# Reshaping a nanobody against a RES/Xre antitoxin

The surface covered by this nanobody combined aromatic and aliphatic side chains on helices, a positively charged loop and a tail bearing a phenylalanine. It belonged to the antitoxin of a type II RES/Xre toxin-antitoxin system from Acidobacteriaceae. Every structure and binding outcome described here was computed, not measured.

Target sequence: MSSATTASTAHASENFAYDWKAVEKGIPLSALEKFSAYSDISMKELLEVVIPPRTLKHRRERKEPLSLDESDRLARVARIYELAVRVYGDRDDGREWLTGPKKRFEGRTALSMLRSESGQRVVEEFLYQIDEGVFA

Starting nanobody: QVQLVESGGGLVQAGGSLRLSCAASGFTSRIVVMAWYRQAPGKEREWVAAIILTKGKIKYADSVKGRFTISRDNAKNTVYLQMNSLKPEDTAVYYCYVLNNDEYWGQGTQVTVSA

The two are predicted to dock like this:
Amino acid sequence: MSSATTASTAHASENFAYDWKAVEKGIPLSALEKFSAYSDISMKELLEVVIPPRTLKHRRERKEPLSLDESDRLARVARIYELAVRVYGDRDDGREWLTGPKKRFEGRTALSMLRSESGQRVVEEFLYQIDEGVFA
Amino acid sequence: QVQLVESGGGLVQAGGSLRLSCAASGFTSRIVVMAWYRQAPGKEREWVAAIILTKGKIKYADSVKGRFTISRDNAKNTVYLQMNSLKPEDTAVYYCYVLNNDEYWGQGTQVTVSA
């Protein structure tokens, strides 16, 4: 079971809390697959937010890391994923919340809102409201 | 199909009591918050009380603390609002709110408190 073993090993050995230094340096392309396996967010879903598939193909061919902006978006996804998991108390529930469409986002998923900083701010604010029990 | 069915509203004299109920059904994901909001004529909808199930916490707006009690029946996914010492200022449409991976609102039940 090479893919299951690989996913399990990547899950156990990987830290997905990317600071500004990691983002500036450029996060390795392999982090996409590792984070997908760790979070159970599909590569398709991640690529819609982080990096277009065509661009990813070119970066693989050239052995380049994610760009600054792409690394920032991956770091944002990882941070919000962990927040959602903490708020919902369960990895499956956190992932389901993050990837499911929301009426408050006009049918968008919370994950798709993370394409921009303003979208991330709205998502993060709502998660804190749930966590603190303050619904205004 | 998600449904929220509110009941228990009505007309009551100041100082009286009412108990609101909201039966939640059709949810396929775990419910994490059950709450009550209210909206008086010409005013914005305001939060009244909530049960945060993930934290085991209950919270109240300052305006109702000590007079209102939120509770639930876990077996039935029903949330209640016991409203005591009612004042004319409590007159509003009361809405049930339930959160799982999305938000759901009831249709509202009218509470009218006469002087």

Numbering runs sequentially along each chain, not by an antibody scheme, and residues belong to the nanobody unless marked as the target's. Each candidate was compared with its parent sequence, the best design up to that point.

## CDR2, CDR3 and the basic loop

The first candidate changed Thr54 to Asn in CDR2, with Asp102 to Glu and Tyr104 to Phe in CDR3. Thr54 had rested on target Tyr88, while Asp102 had formed a salt bridge with target Lys103, which Tyr104 only grazed. Computed binding went down. Asn54 hydrogen-bonded to the backbone of target Val87, but Phe104 made no steady contact and Glu102 lost the bridge, suggesting that equal charge on a longer side chain did not preserve the geometry.

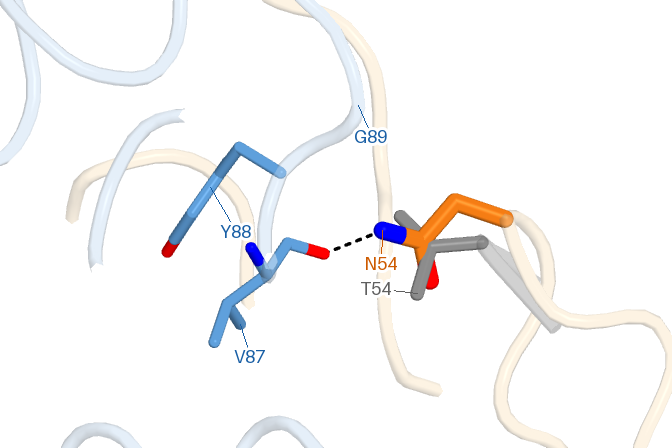
Thr54 to Asn near target Val87 and Tyr88, with the old side chain gray, the new one orange and target residues blue. Dashes in these pictures mark polar contacts in a single prediction; the text goes by what most predictions agree on, which may be fewer bonds.

Asp102 to Glu was next paired with Tyr97 to Thr, at a CDR3 position that had brushed target Phe126. The pair was predicted to be severely damaging. Thr97 met target Phe135, but the bridge to target Lys103 vanished again, and framework Trp47 left target Phe135. Removing the ring may have unsettled the neighbouring packing.

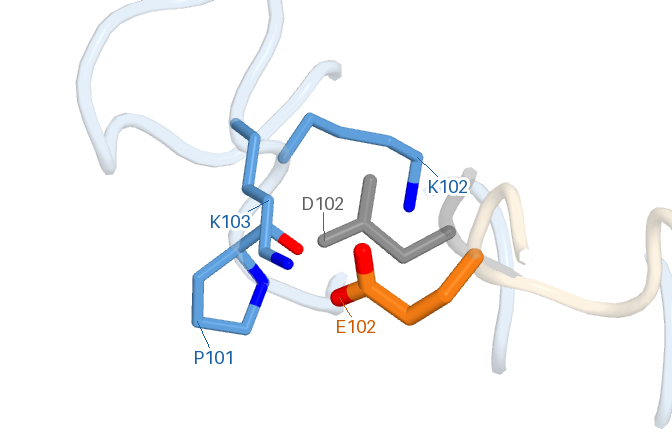
Asp102 to Glu beside target Pro101, Lys102 and Lys103.

Asp102 to Tyr and Glu103 to Ile replaced the acids that paired with target Lys103 and Arg104. Computed binding fell steeply. The nanobody could not be placed reliably, so lost charge complementarity was only a plausible explanation.

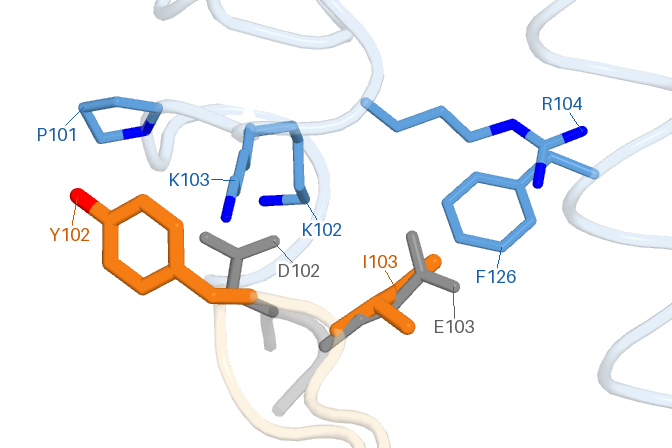
Asp102 to Tyr and Glu103 to Ile near target Lys103, Arg104 and Phe126.

## The hydrophobic patch and the tail

Ile52 of CDR2 lay against target Gly133, and Leu99 of CDR3 against target Phe126 and Ile130. Changing Ile52 to Arg and Leu99 to Phe was predicted to be very damaging. No dependable arrangement emerged; two larger side chains, one charged, may have crowded these sites.

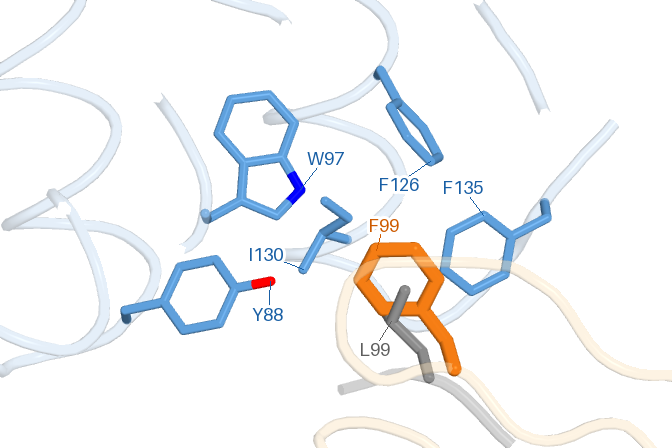
Leu99 to Phe among target Trp97, Phe126 and Ile130.

Another candidate combined Leu99 to Phe with Tyr104 to Glu, at the edge of target Lys103. Its computed binding declined. Phe99 additionally reached target Trp97 and Phe135, and Glu104 bridged to target Lys103, yet Trp47 left target Phe135 and Glu103 left target Phe126. The new contacts apparently came at the expense of existing packing.

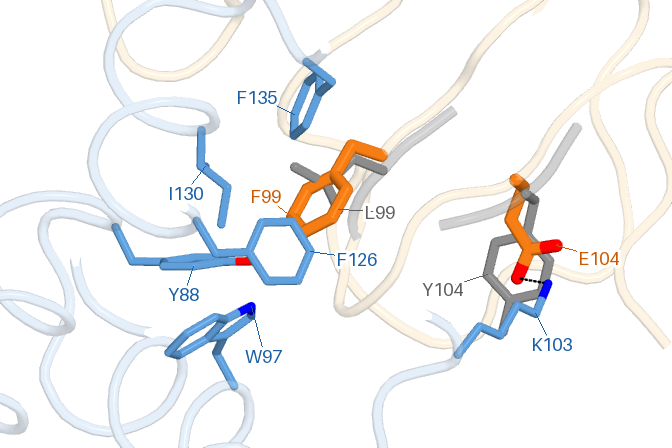
Leu99 to Phe and Tyr104 to Glu near target Trp97, Lys103 and Phe126.

## The surface around target Tyr88 and Trp97

Asn101 to Val accompanied Asp102 to Tyr. Asn101, in CDR3, had touched target Trp97 and made a backbone hydrogen bond to target Lys102. The replacements were predicted to be tolerated, without gain, and were not kept. Val101 spread across target Tyr88, Asp93, Glu96 and Trp97, while Tyr102 traded the salt bridge for contact with target Gly100. Improved packing may have offset that loss.

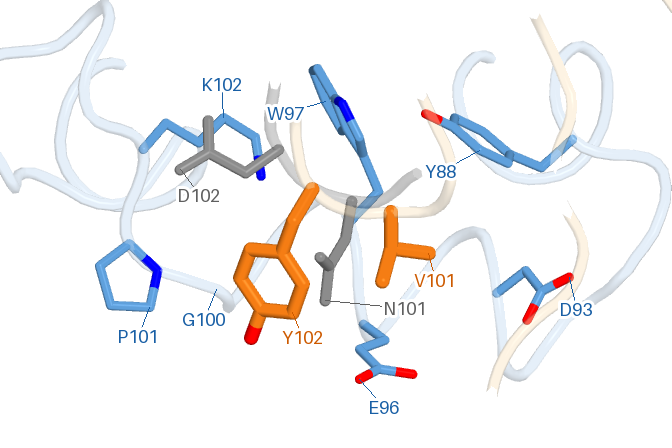
Asn101 to Val and Asp102 to Tyr near target Tyr88, Trp97 and Gly100.

Asn101 to Met came with Arg30 to Thr in CDR1, where the arginine had bonded to the backbone of target Tyr88 and paired with target Asp93. Computed binding went up, and this became the parent sequence. Thr30 scarcely reached the target, whereas Met101 covered target Tyr88, Asp93, Glu96 and Trp97 and kept the backbone bond. Flexible, nonpolar methionine suits aromatic surfaces and was the likelier contributor, although neither replacement was tested alone.

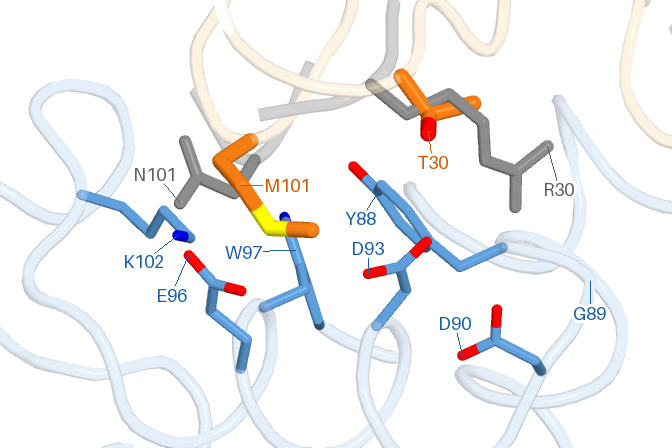
Asn101 to Met and Arg30 to Thr near target Tyr88, Asp93 and Trp97.

The new parent received Val32 to Gly, Tyr97 to Ala and Leu99 to Phe. Val32 of CDR1 had leaned on target Tyr88, and Tyr97 had skimmed target Arg104 and Phe126 beside Leu99. A large drop in computed binding followed. The nanobody shifted, Phe99 retained only target Phe126, and Asn100 and Met101 lost target Tyr88. Shrinking two side chains probably removed support for the loops.

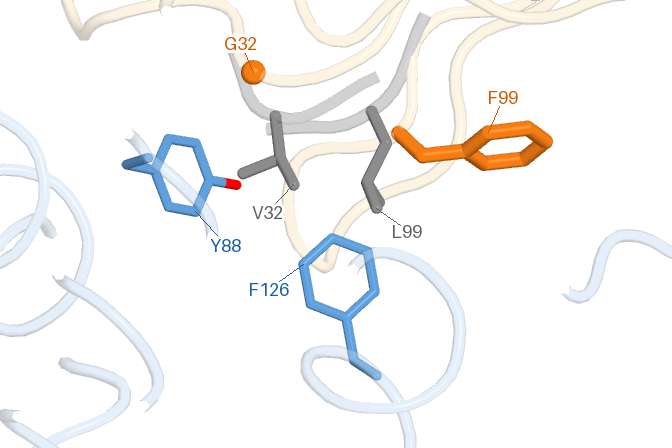
Leu99 to Phe and Val32 to Gly near target Tyr88 and Phe126, with the old binder overlaid on the new pose.

## The helix carrying target Phe126, Ile130 and Asp131

Tyr97 to Asp and Leu99 to Val altered the same two residues facing target Phe126. The prediction was strongly damaging. Asp97 found no lasting partner and Val99 no longer reached target Ile130. Valine was probably too short, and a carboxylate may have been costly near nonpolar surface.

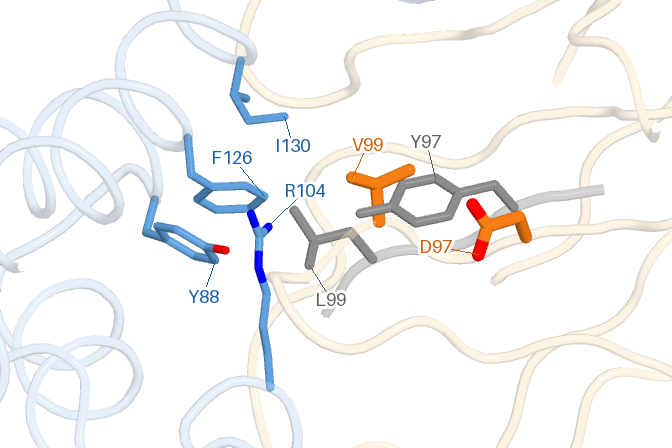
Leu99 to Val and Tyr97 to Asp near target Arg104, Phe126 and Ile130.

Lys55 to Arg was combined with Asp102 to Trp. Lys55 of CDR2 had paired with target Asp131 close to the like-charged target Arg86, and Asp102 by now only grazed target Pro101 and Lys102. Computed binding went down sharply. Arg55 kept the bridge, Trp102 made little contact, and Met101 lost its backbone bond, so the bulky indole may have distorted CDR3.

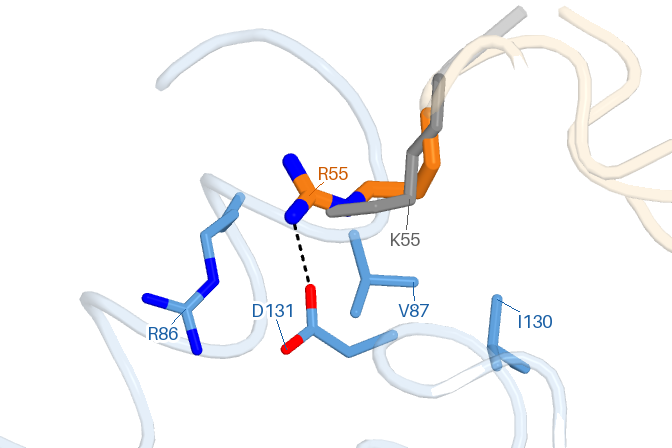
Lys55 to Arg near target Arg86 and Asp131.

Lys55 to Gln, Leu99 to Tyr and Met101 to Glu changed the partners of target Asp131, Ile130 and Trp97, respectively. Together they were predicted to be highly damaging. The placement was too uncertain to interpret, though Glu101 might have been repelled by target Asp93 and Glu96.

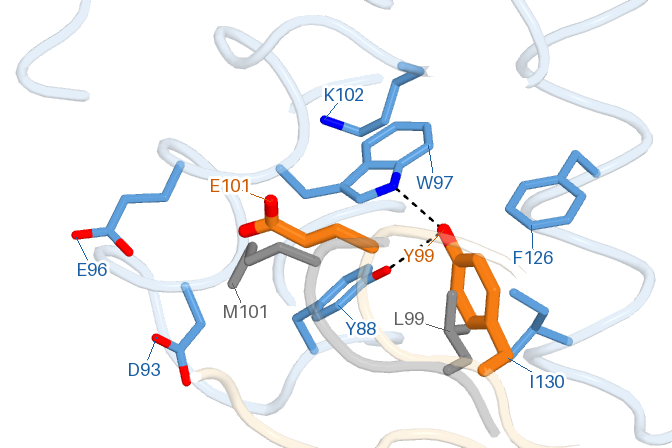
Leu99 to Tyr and Met101 to Glu near target Asp93, Glu96 and Phe126.

Next came Thr30 to Arg, Thr54 to Val and Leu99 to Ile. Thr30 had hardly touched target Asp93, Thr54 had contacted target Val87 and Tyr88, and Leu99 had spanned target Phe126 and Ile130. The set was predicted to be advantageous and became the parent sequence. Arg30 regained its salt bridge and hydrogen bond, Val54 lay on target Tyr88, Ile99 kept both partners, and Tyr97 gained target Phe135. Restored polar contacts and subtly altered packing could both have contributed.

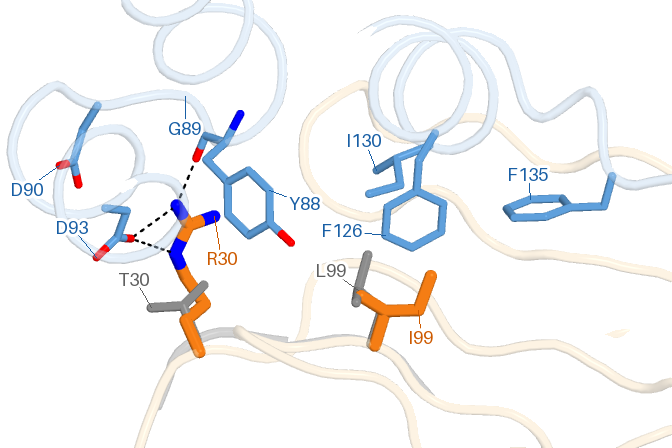
Leu99 to Ile and Thr30 to Arg near target Asp93, Phe126 and Ile130.

## The charged edges and neighbouring aromatics

Lys55 to Thr and Asp102 to Pro replaced the partner of target Asp131 and a residue again nestled against target Lys102 and Lys103. Computed binding dropped greatly. Neither new residue held a contact, and Met101 lost its backbone bond. Besides the missing salt bridge, proline's restricted backbone may have strained the loop.

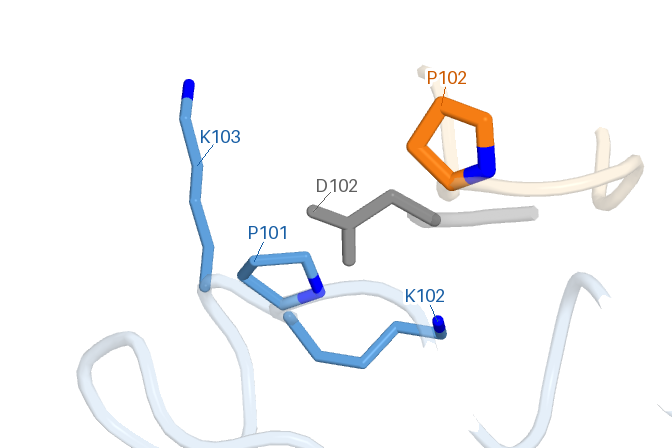
Asp102 to Pro beside target Pro101, Lys102 and Lys103.

Leu53 to Ile, at a CDR2 position without steady contact, joined Lys55 to Arg opposite target Asp131. This candidate was predicted to be tolerated, with little change, and the parent stayed. Ile53 remained unengaged, while Arg55 preserved the bridge and bonded to the backbone of target Arg86. That tolerance cast further suspicion on Trp102 in the earlier pairing, although the parents differed.

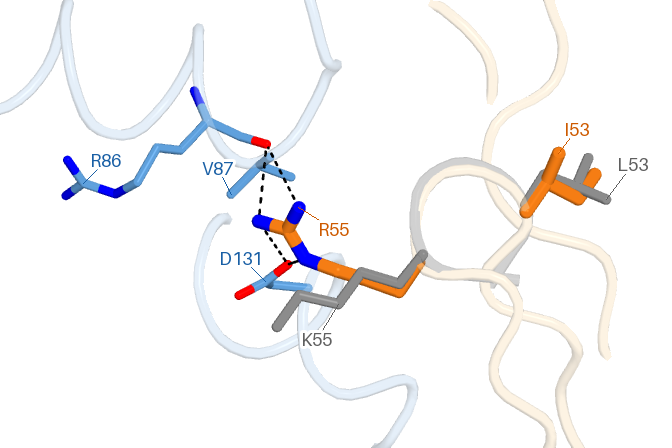
Lys55 to Arg and Leu53 to Ile near target Arg86 and Asp131.

Ile52 to Ser, Ile99 to Leu and Glu103 to Asp involved residues touching target Gly133, Ile130 and Arg104, respectively. Computed binding was much lower. Leu99 kept its partners, but Ser52 lost contact, and Asp103 held the salt bridge without reaching target Phe126. Glutamate's extra methylene may therefore have mattered alongside its charge.

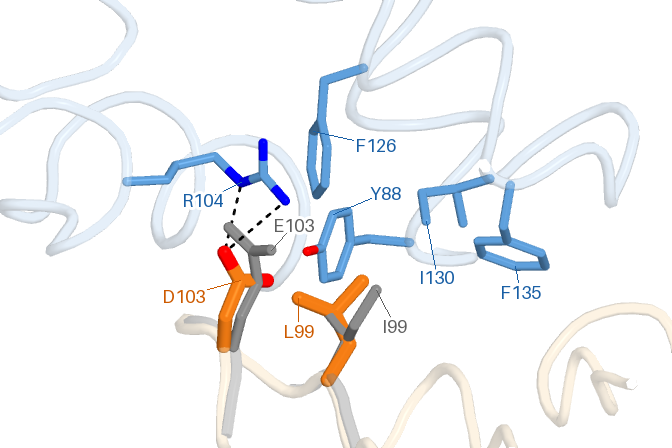
Glu103 to Asp and Ile99 to Leu near target Arg104, Phe126 and Ile130.

Ile99 to Leu was also tried with Asn100 to Arg and Met101 to Tyr. Asn100 had bonded through its backbone to target Tyr88, which Met101 also touched. The prediction was heavily damaging. Arg100 kept that bond, but Tyr101 left target Tyr88 while hydrogen-bonding to target Asp93 and Trp97, and Asp102 and Glu103 lost contacts with the basic loop. The rigid ring may have displaced its neighbours.

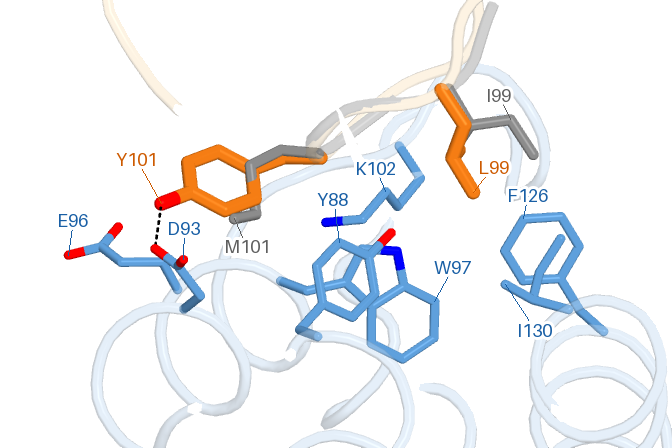
Met101 to Tyr and Ile99 to Leu near target Tyr88, Asp93 and Trp97.

Val33 of CDR1 sat on target Phe135, while Asp102 and Glu103 lined the basic loop. With Val33 to Phe, Asp102 to Ser and Glu103 to Leu, computed binding went far down. Phe33 added target Ile130 and Leu103 retained target Phe126, but Ser102 disengaged and the bridge to target Arg104 disappeared. Extra nonpolar contact seemingly could not replace the acids.

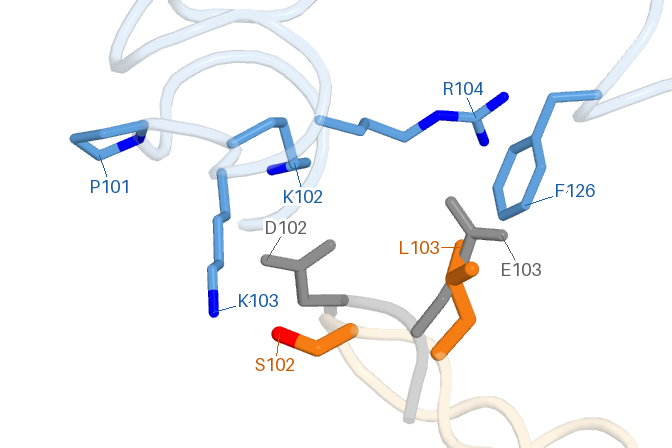
Glu103 to Leu and Asp102 to Ser near target Lys103, Arg104 and Phe126.

## The whole interface

The best design carried Thr54 to Val, Leu99 to Ile and Asn101 to Met, with Arg30 restored. Its predicted binding was far better than that of the start, and its interface was modelled with confidence.

Final nanobody: QVQLVESGGGLVQAGGSLRLSCAASGFTSRIVVMAWYRQAPGKEREWVAAIILVKGKIKYADSVKGRFTISRDNAKNTVYLQMNSLKPEDTAVYYCYVINMDEYWGQGTQVTVSA

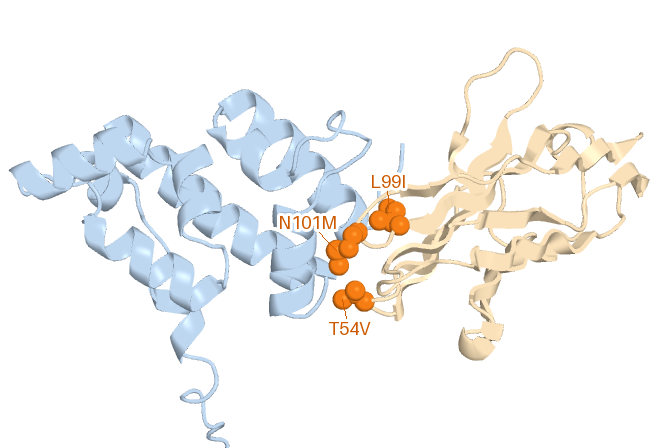
The final complex, with the target pale blue, the binder pale orange and side chains differing from the start as orange spheres.

Because replacements always came in groups, individual preferences remained inferences. The predictions favored a nonpolar centre: flexible Met101 against target Tyr88 and Trp97, a medium aliphatic residue such as Ile99 across target Phe126 and Ile130, and Val32 and Val54 on target Tyr88. At the tail, Ile52 covered target Gly133, while Val33, Tyr37, Trp47, Ala50 and Tyr97 surrounded target Phe135.

Around that centre they favored complementary charges: Arg30 for target Asp93, lysine or arginine at position 55 for target Asp131, and Asp102 and Glu103 along the basic loop. They argued against aromatic or shortened side chains at position 99, small replacements for Tyr97, glutamate or tyrosine at 101, and removing both acids at 102 and 103, even when new contacts appeared elsewhere.